# Side-chain changes in an antibody Fv directed at CopZ

The target is the copper chaperone CopZ from Bacillota: MKQKIAIEGMNCGHCSARIEKGLSEIDGVSNVDVSLENKEANVAFDESKVAINDLVNKIEDLGFTPTI

The starting binder is an antibody Fv: VH: EVQLVESGGGLVQPGGSLRLSCAASGFTFSKYEMNWVRQAPGKGLEWVSWISLNGSLIYYADSVKGRFTISRDNAKNSLSLQMNSLRDEDTAVYYCARDGGRRPIDTIAVWGQGTTVTVSS VL: DIQMTQSPSSVSASVGDRVTITCRASQGIGKFLAWYQQKPGKAPKFLIYAASNLQSGVPSRFSGSGSGTDFTLTISSLQPEDFATYYCLQYFGASDTFGGGTKVEIK

Modelled complex:
Amino acid sequence: MKQKIAIEGMNCGHCSARIEKGLSEIDGVSNVDVSLENKEANVAFDESKVAINDLVNKIEDLGFTPTI
Amino acid sequence: EVQLVESGGGLVQPGGSLRLSCAASGFTFSKYEMNWVRQAPGKGLEWVSWISLNGSLIYYADSVKGRFTISRDNAKNSLSLQMNSLRDEDTAVYYCARDGGRRPIDTIAVWGQGTTVTVSS
Amino acid sequence: DIQMTQSPSSVSASVGDRVTITCRASQGIGKFLAWYQQKPGKAPKFLIYAASNLQSGVPSRFSGSGSGTDFTLTISSLQPEDFATYYCLQYFGASDTFGGGTKVEIK
């Protein structure tokens, strides 16, 4: 499954690097593409292992405001 | 009124362990990413570690990976650094440091006064 | 890791002088560069974020510029309280990196 997540508050270079690593570490996530320019993440994942809320909670833990 | 107060520094032999603590006050601790930064005597600043709001993501400097563990207890407004397998080069003042939190300041903004760790034989 | 080369390592100056400190990153870091001031025996003080934005309470004689790999901190007219060591910090990568520091000393 692929999910685009808009991310408010992504104002720094290490923000995109940390979001990418944080999401990639979730078991069942296969691809993460974070765009600082577009303020979004595109996540490919196995929906039998990962709920969309797991992605949202990770981004919130990193200090950002995700929107589906 | 924002305060970060480090404790737990001291003298320790090489190969020993030490746990540093940082007490936070004057702000909502759980809404800020936290750092440890150190400074060896007469040397520059070295970033050591960073932890996300709930601790689900953690980064370490290569110089401390596998030896140091950062953690936080948001119920107690407390940041910790467990230091194992200490070496002479770990001798430094250790600062607890808070990121700016709310955007646009996404980097270290607030510093404690530091606690001194001395590793010597 | 992104390396930060800060220069000069020290500078001797008089009150009223213009002081310029530079940092160079080993790769492009956009504007994700901060500056800190540290006096002996004290914790660092946050001065500038995003290369050029002064933190609240920082005197206007301090300014920052640059993007990409080359960055400058300028003190337009040095005051007695400005004798300190200055550090840059990149916050573009997942890990942060400080420059080696520049000590500003009285001439």
């Amino acid at each position: 499954m692929k999910q685009k997540i808009a991310i408010e508050g992504m104002n720094c270079g290490h923000c995109s690097a940390r979001i990418e690593k944080g999401l990639s570490e979730i078991d069942g996530v296969s691809n993460v593409d974070v765009s600082l320019e577009n303020k979004e993440a595109n996540v490919a994942f196995d929906e039998s292992k990962v709920a969309i809320n797991d992605l949202v909670n990770k981004i919130e833990d990193l200090g950002f405001t995700p929107t589906i | 009124e924002v305060q970060l107060v480090e404790s737990g520094g001291g003298l320790v032999q090489p190969g020993g362990s030490l746990r540093l603590s940082c007490a936070a006050s004057g702000f909502t601790f759980s809404k800020y990413e936290m750092n440890w930064v150190r400074q060896a005597p007469g040397k520059g600043l070295e970033w050591v570690s960073w932890i996300s709001l709930n601790g689900s993501l953690i980064y370490y400097a290569d110089s401390v990976k596998g030896r140091f563990t950062i953690s936080r207890d948001n119920a107690k407004n407390s940041l910790s650094l467990q230091m194992n397998s200490l070496r002479d080069e770990d001798t430094a003042v250790y600062y607890c440091a808070r990121d700016g939190g709310r955007r646009p300041i996404d980097t270290i903004a607030v510093w404690g006064q530091g606690t001194t760790v001395t590793v010597s034989s | 890791d992104i390396q930060m080369t800060q220069s000069p390592s020290s500078v001797s100056a008089s009150v009223g002088d213009r002081v310029t400190i530079t940092c160079r990153a080993s790769q492009g870091i956009g504007k994700f560069l901060a500056w800190y001031q540290q006096k002996p025996g004290k914790a660092p003080k946050f001065l500038i974020y995003a290369a050029s934005n002064l933190q609240s309470g920082v005197p206007s004689r301090f300014s920052g510029s640059g993007s990409g790999t080359d960055f400058t901190l300028t003190i337009s007219s040095l005051q007695p309280e400005d004798f300190a060591t200055y550090y840059c910090l990149q916050y573009f990568g997942a890990s942060d990196t400080f420059g080696g520091g520049t000590k500003v000393e009285i001439k």

Binder residues carry the label VH or VL and are numbered sequentially along each chain, without an antibody numbering scheme. Unlabelled residues belong to CopZ. Every structure and binding outcome described here is computed rather than measured.

The site has two neighbouring parts. In one, VH CDR3 and the VL loops meet Cys12, Gly13 and His14, where a CopZ loop enters a helix that continues through Arg18, Lys21 and Gly22. In the other, VH CDR2 meets Lys58, Asp61 and Leu62 on a second helix, and Gly63 just beyond it, while also reaching across to Arg18.

Each variant is built on, and compared with, the best design so far, called the reference.

## VH glutamate 33 to alanine and VH aspartate 106 to serine

For this binder, changing VH glutamate 33 to alanine and VH aspartate 106 to serine is predicted to hinder binding. In the reference, VH Glu33 only grazes Leu62 and Gly63, whereas VH Asp106 rests against Cys12 and Cys15 and hydrogen-bonds through its backbone to His14. The variant cannot be placed reliably on CopZ, and the two effects cannot be separated. Neither change is kept.

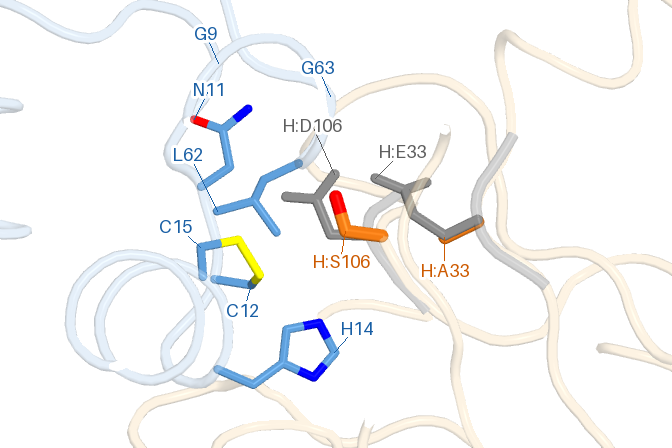
VH Ala33 and VH Ser106 are laid onto the reference pose near Cys12, His14 and Leu62, with old side chains gray, new ones orange and target residues blue. Here and below, any dashes link polar atoms that lie close in one sampled model; the text counts only contacts that most of the models share.

## VL aspartate 96 to asparagine

Predicted affinity after changing VL aspartate 96 to asparagine is essentially unchanged. The neutral amide keeps the hydrogen bond to His14 but gives up the salt bridge to Arg18. New backbone bonds from VL Gly93 to Gly13 and His14 may offset this and other losses. The reference stands.

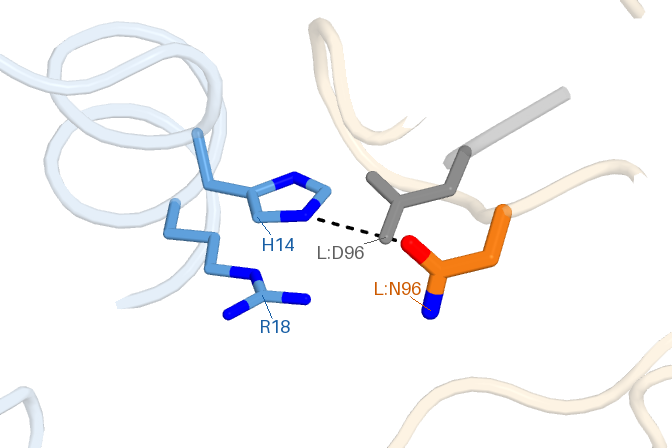
VL aspartate 96 to asparagine is shown with His14 and Arg18.

## VH aspartate 106 to glycine

The VH aspartate 106 to glycine variant shows reduced binding in the prediction and is set aside. Its position on CopZ is uncertain, so any explanation is tentative: glycine removes the side chain beside Cys12 and Cys15 and may loosen the loop.

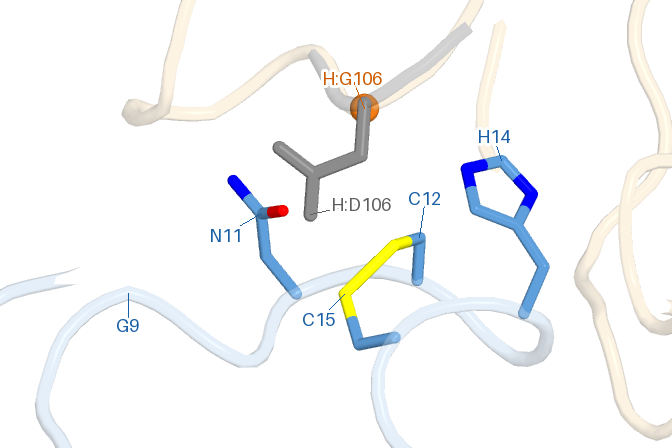
VH aspartate 106 to glycine is shown with Cys12, His14 and Cys15.

## VH arginine 103 to leucine

For VH arginine 103 to leucine, computed binding is lower. The arginine makes only glancing contact with Gly9 and Asn11, and the variant yields no dependable bound structure, so the contacts do not explain the loss. VH Arg103 stays.

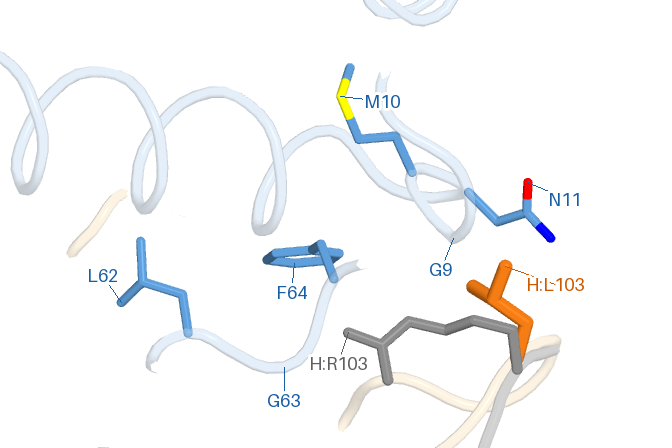
VH arginine 103 to leucine is shown with Gly9, Asn11 and Gly63.

## VH glutamate 33 to glycine and VH leucine 57 to valine

Within the binder, changing VH glutamate 33 to glycine and VH leucine 57 to valine increases predicted affinity. VH Gly33 makes no persistent contact, and the shorter VH Val57 leaves Arg18 while staying against Gly22 and Leu62. Elsewhere, VH Tyr59 and VH Arg103 gain hydrogen bonds to the backbones of Arg18 and Gly63, respectively, and VL Tyr91 leaves Cys12. Smaller side chains may let the loops settle better, although neither change can be credited alone. This variant becomes the reference.

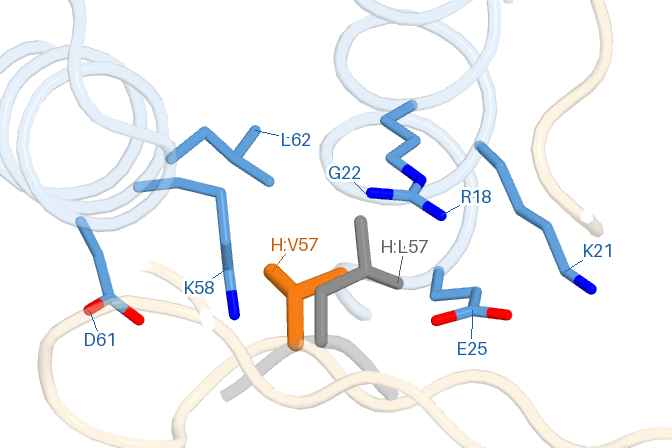
VH leucine 57 to valine is shown with Arg18, Gly22 and Leu62.

## VH tyrosine 59 to serine

For this binder, VH tyrosine 59 to serine is predicted to help binding. The tyrosine lies against Arg18 and Lys21 and bonds to the Arg18 backbone; serine scarcely reaches Lys21. Some hydrogen bonds elsewhere also disappear, but the neighbours engage: VH Ser56 packs against Lys58, VH Val57 meets Lys21, and the VH Ile58 backbone bonds to Lys21. The bulky ring, despite its own contacts, may have held this stretch away from CopZ. Serine is carried forward.

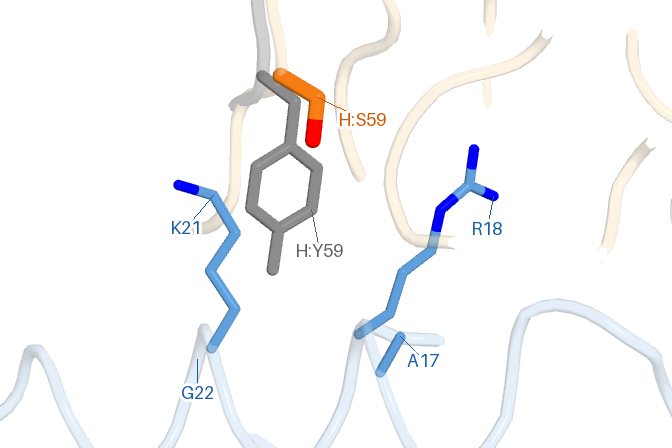
VH tyrosine 59 to serine is shown with Arg18 and Lys21.

## VH aspartate 106 to asparagine

Modelled affinity after changing VH aspartate 106 to asparagine is reduced. Asparagine preserves the Cys12 packing and the backbone bond to His14, but lacks the bond that aspartate makes to the Gly13 backbone in the current reference. Because the side chains are similar in size, charge is a plausible cause: a carboxylate suits the exposed backbone NH groups at the start of a helix. Aspartate is retained.

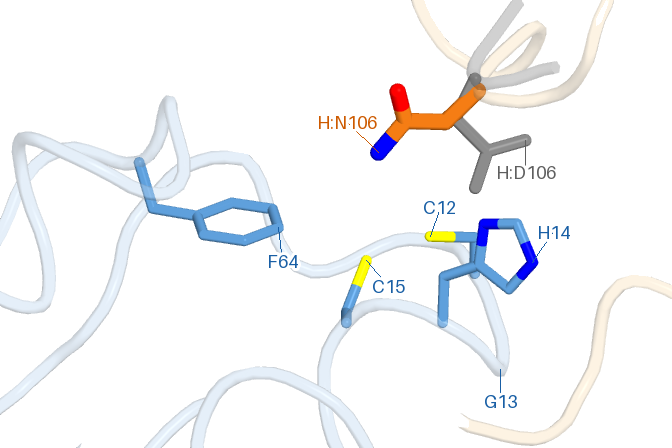
VH aspartate 106 to asparagine is shown with Cys12, Gly13 and His14.

## VH glycine 33 to isoleucine

The VH glycine 33 to isoleucine variant shows improved predicted binding and becomes the reference. Where glycine offers no lasting contact, isoleucine lies against Arg18, whose long side chain can accept nonpolar packing as well as a charged partner. VH Asp99 gains a salt bridge to that arginine, and VL Ala94 meets Ala17, although VL Asp96 loses its bond to His14. Better enclosure of Arg18 may explain the gain.

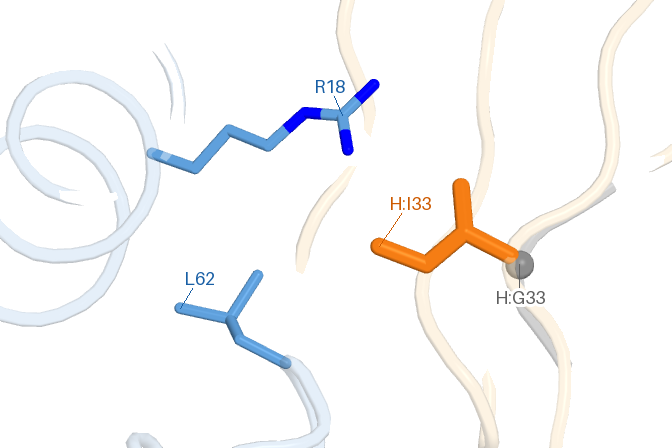
VH glycine 33 to isoleucine is shown with Arg18 and Leu62.

## VH serine 52 to glycine

For VH serine 52 to glycine, expected binding is lower. Serine both touches and hydrogen-bonds to Asp61, which glycine hardly reaches. VH Ser56 also loses its side-chain bond to Asp61, and VH Ile33 shifts from Arg18 to Leu62. A new backbone bond from VH Gly55 to Asp61 apparently cannot replace the hydroxyl groups around this acidic residue. The reference stands.

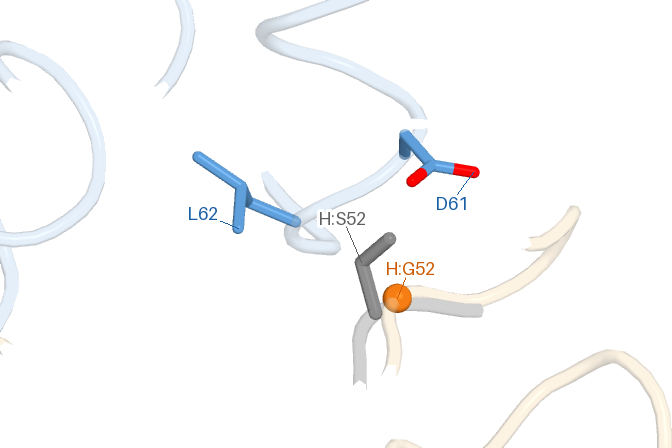
VH serine 52 to glycine is shown with Asp61 and Leu62.

## VH aspartate 106 to serine and VL phenylalanine 92 to leucine

Changing VH aspartate 106 to serine and VL phenylalanine 92 to leucine greatly decreases the binder's predicted affinity. VH Ser106 keeps the contacts with Cys12 and His14, while VL Leu92 still touches Gly13 but loses the backbone-to-backbone bond with His14. This modest difference does not fully explain so large a decline. Removing a charge and an aromatic ring near the helix start may both matter. Both changes are discarded.

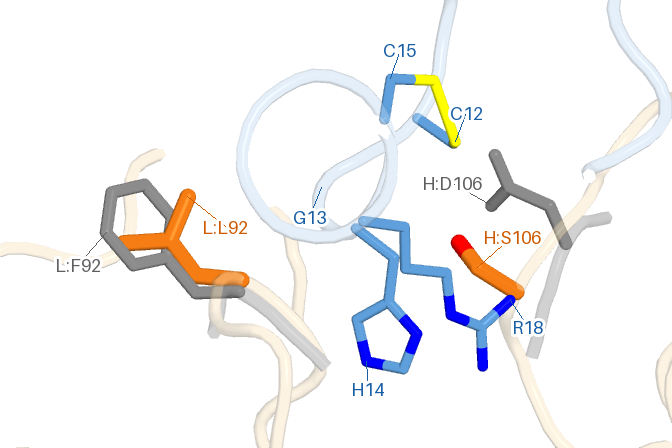
VH aspartate 106 to serine and VL phenylalanine 92 to leucine are shown with Cys12, Gly13 and His14.

## VH serine 56 to tyrosine and VL tyrosine 91 to phenylalanine

For this binder, VH serine 56 to tyrosine with VL tyrosine 91 to phenylalanine hinders modelled binding. VL Phe91 preserves the His14 contacts. VH Tyr56 keeps its backbone bonds to Lys58 and Asp61 but loses those made by the serine hydroxyl, and VH Leu53 loses a bond to Asp61. The contacts point toward the VH change, though the pairing leaves this unproven. Neither is adopted.

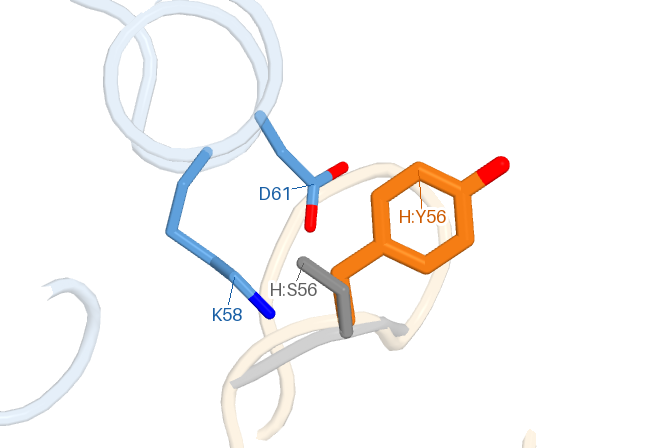
VH serine 56 to tyrosine is shown with Lys58 and Asp61.

## VH aspartate 99 to proline

Computed affinity after changing VH aspartate 99 to proline is about the same. The salt bridge to Arg18 disappears, as do other contacts, including the VH Ile33 packing there. Meanwhile, VH Arg103 bonds to the Gly63 backbone and VL Asp96 to His14. These gains may compensate, suggesting that neither Arg18 contact is indispensable. The reference keeps aspartate.

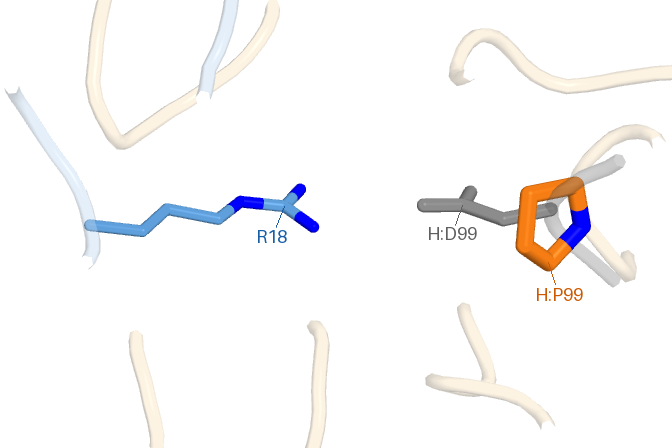
VH aspartate 99 to proline is shown with Arg18.

## VH valine 57 to threonine and VH isoleucine 58 to leucine

The variant combining VH valine 57 to threonine and VH isoleucine 58 to leucine shows sharply reduced predicted binding. Threonine still touches Lys21 and Leu62, but trades packing against Gly22 and Lys58 for a hydrogen bond to Lys58. VH Leu58 loses the backbone bond to Lys21. A polar group in a nonpolar contact, a displaced backbone, or both could be responsible. The pair is dropped.

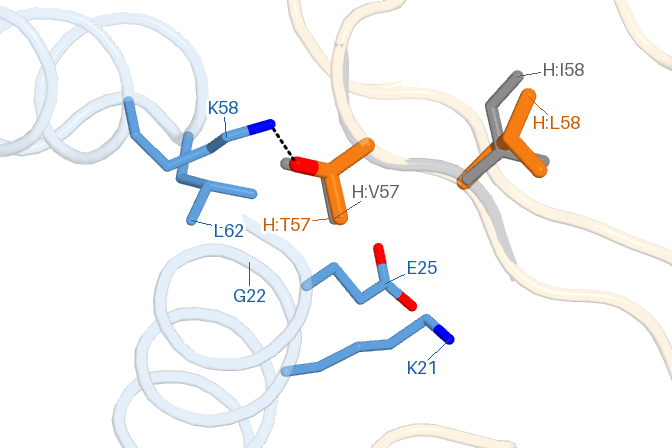
VH valine 57 to threonine and VH isoleucine 58 to leucine are shown with Lys21, Gly22, Lys58 and Leu62.

## VH serine 52 to aspartate and VH arginine 103 to leucine

For VH serine 52 to aspartate with VH arginine 103 to leucine, predicted binding is much lower. VH Asp52 abandons Asp61 for a salt bridge with Arg18, VH Leu53 loses its backbone bonds to Asp61, and VH Leu103 settles against Asn11. Repulsion between the aspartates plausibly disrupts the loop, but VH Leu103 is unfavourable by itself in the starting design and may contribute. Neither change is kept.

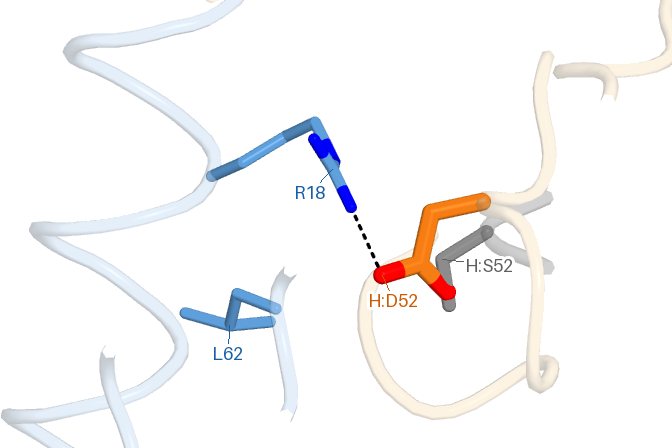
VH serine 52 to aspartate is shown with Arg18 and Leu62, with the reference binder laid onto the new pose.

## VH leucine 53 to asparagine

Within the binder, the VH leucine 53 to asparagine change greatly decreases expected affinity. Asparagine maintains the Asp61 contacts but loses the packing against Gly63. Across the interface, VH Asp106 and VL Phe92 lose backbone bonds to His14, although VL Asp96 gains a bond there. Leucine's nonpolar bulk may therefore help seat the whole Fv, and it is retained.

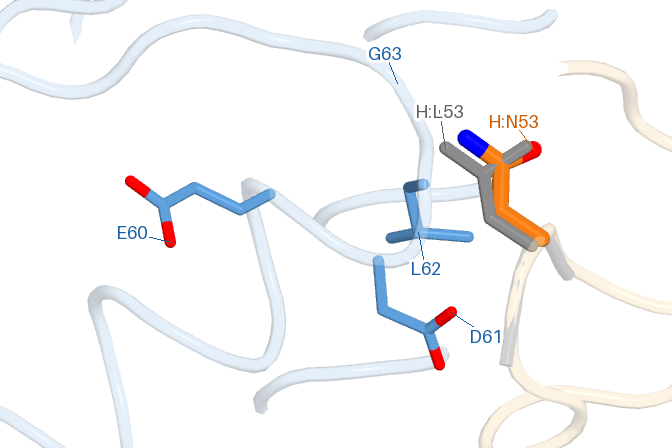
VH leucine 53 to asparagine is shown with Asp61 and Gly63.

## The resulting design and what CopZ favours

The best design carries VH Ile33, VH Val57 and VH Ser59, and is predicted to bind far better than the start: VH: EVQLVESGGGLVQPGGSLRLSCAASGFTFSKYIMNWVRQAPGKGLEWVSWISLNGSVISYADSVKGRFTISRDNAKNSLSLQMNSLRDEDTAVYYCARDGGRRPIDTIAVWGQGTTVTVSS VL: DIQMTQSPSSVSASVGDRVTITCRASQGIGKFLAWYQQKPGKAPKFLIYAASNLQSGVPSRFSGSGSGTDFTLTISSLQPEDFATYYCLQYFGASDTFGGGTKVEIK

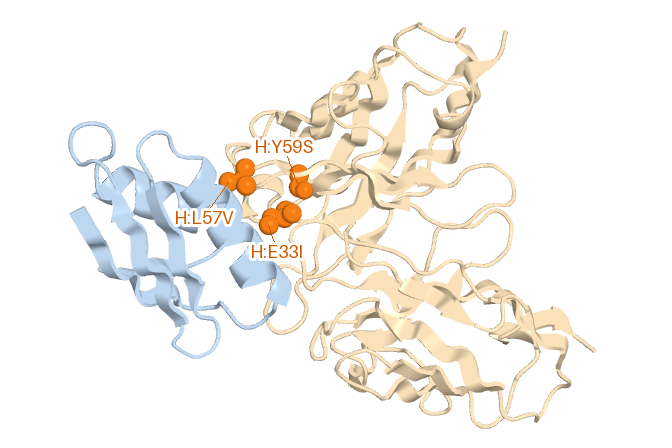
The whole complex is shown with CopZ pale blue, the binder pale orange and side chains that differ from the start as orange spheres.

The predictions favour a VH CDR2 that fits closely around Asp61, with small hydroxyl side chains at VH Ser52 and VH Ser56 and nonpolar ones at VH Leu53 and VH Val57. A small residue at VH position 59 appears to let the neighbouring backbone reach Lys21. Beside Arg18, where VH Trp50 also packs, isoleucine is preferred to glycine at VH position 33. Salt bridges to Arg18 seem individually replaceable.

Around Cys12, Gly13 and His14, the predictions favour the carboxylate of VH Asp106, accompanied by the aromatic VL Phe32, VL Tyr91 and VL Phe92. They argue against neutral replacements for VH Asp106, leucine at VH position 103, glycine at VH position 52 and asparagine at VH position 53. Paired changes suggest, less firmly, avoiding an acid at VH position 52, a bulky ring at VH position 56 and a polar group at VH position 57.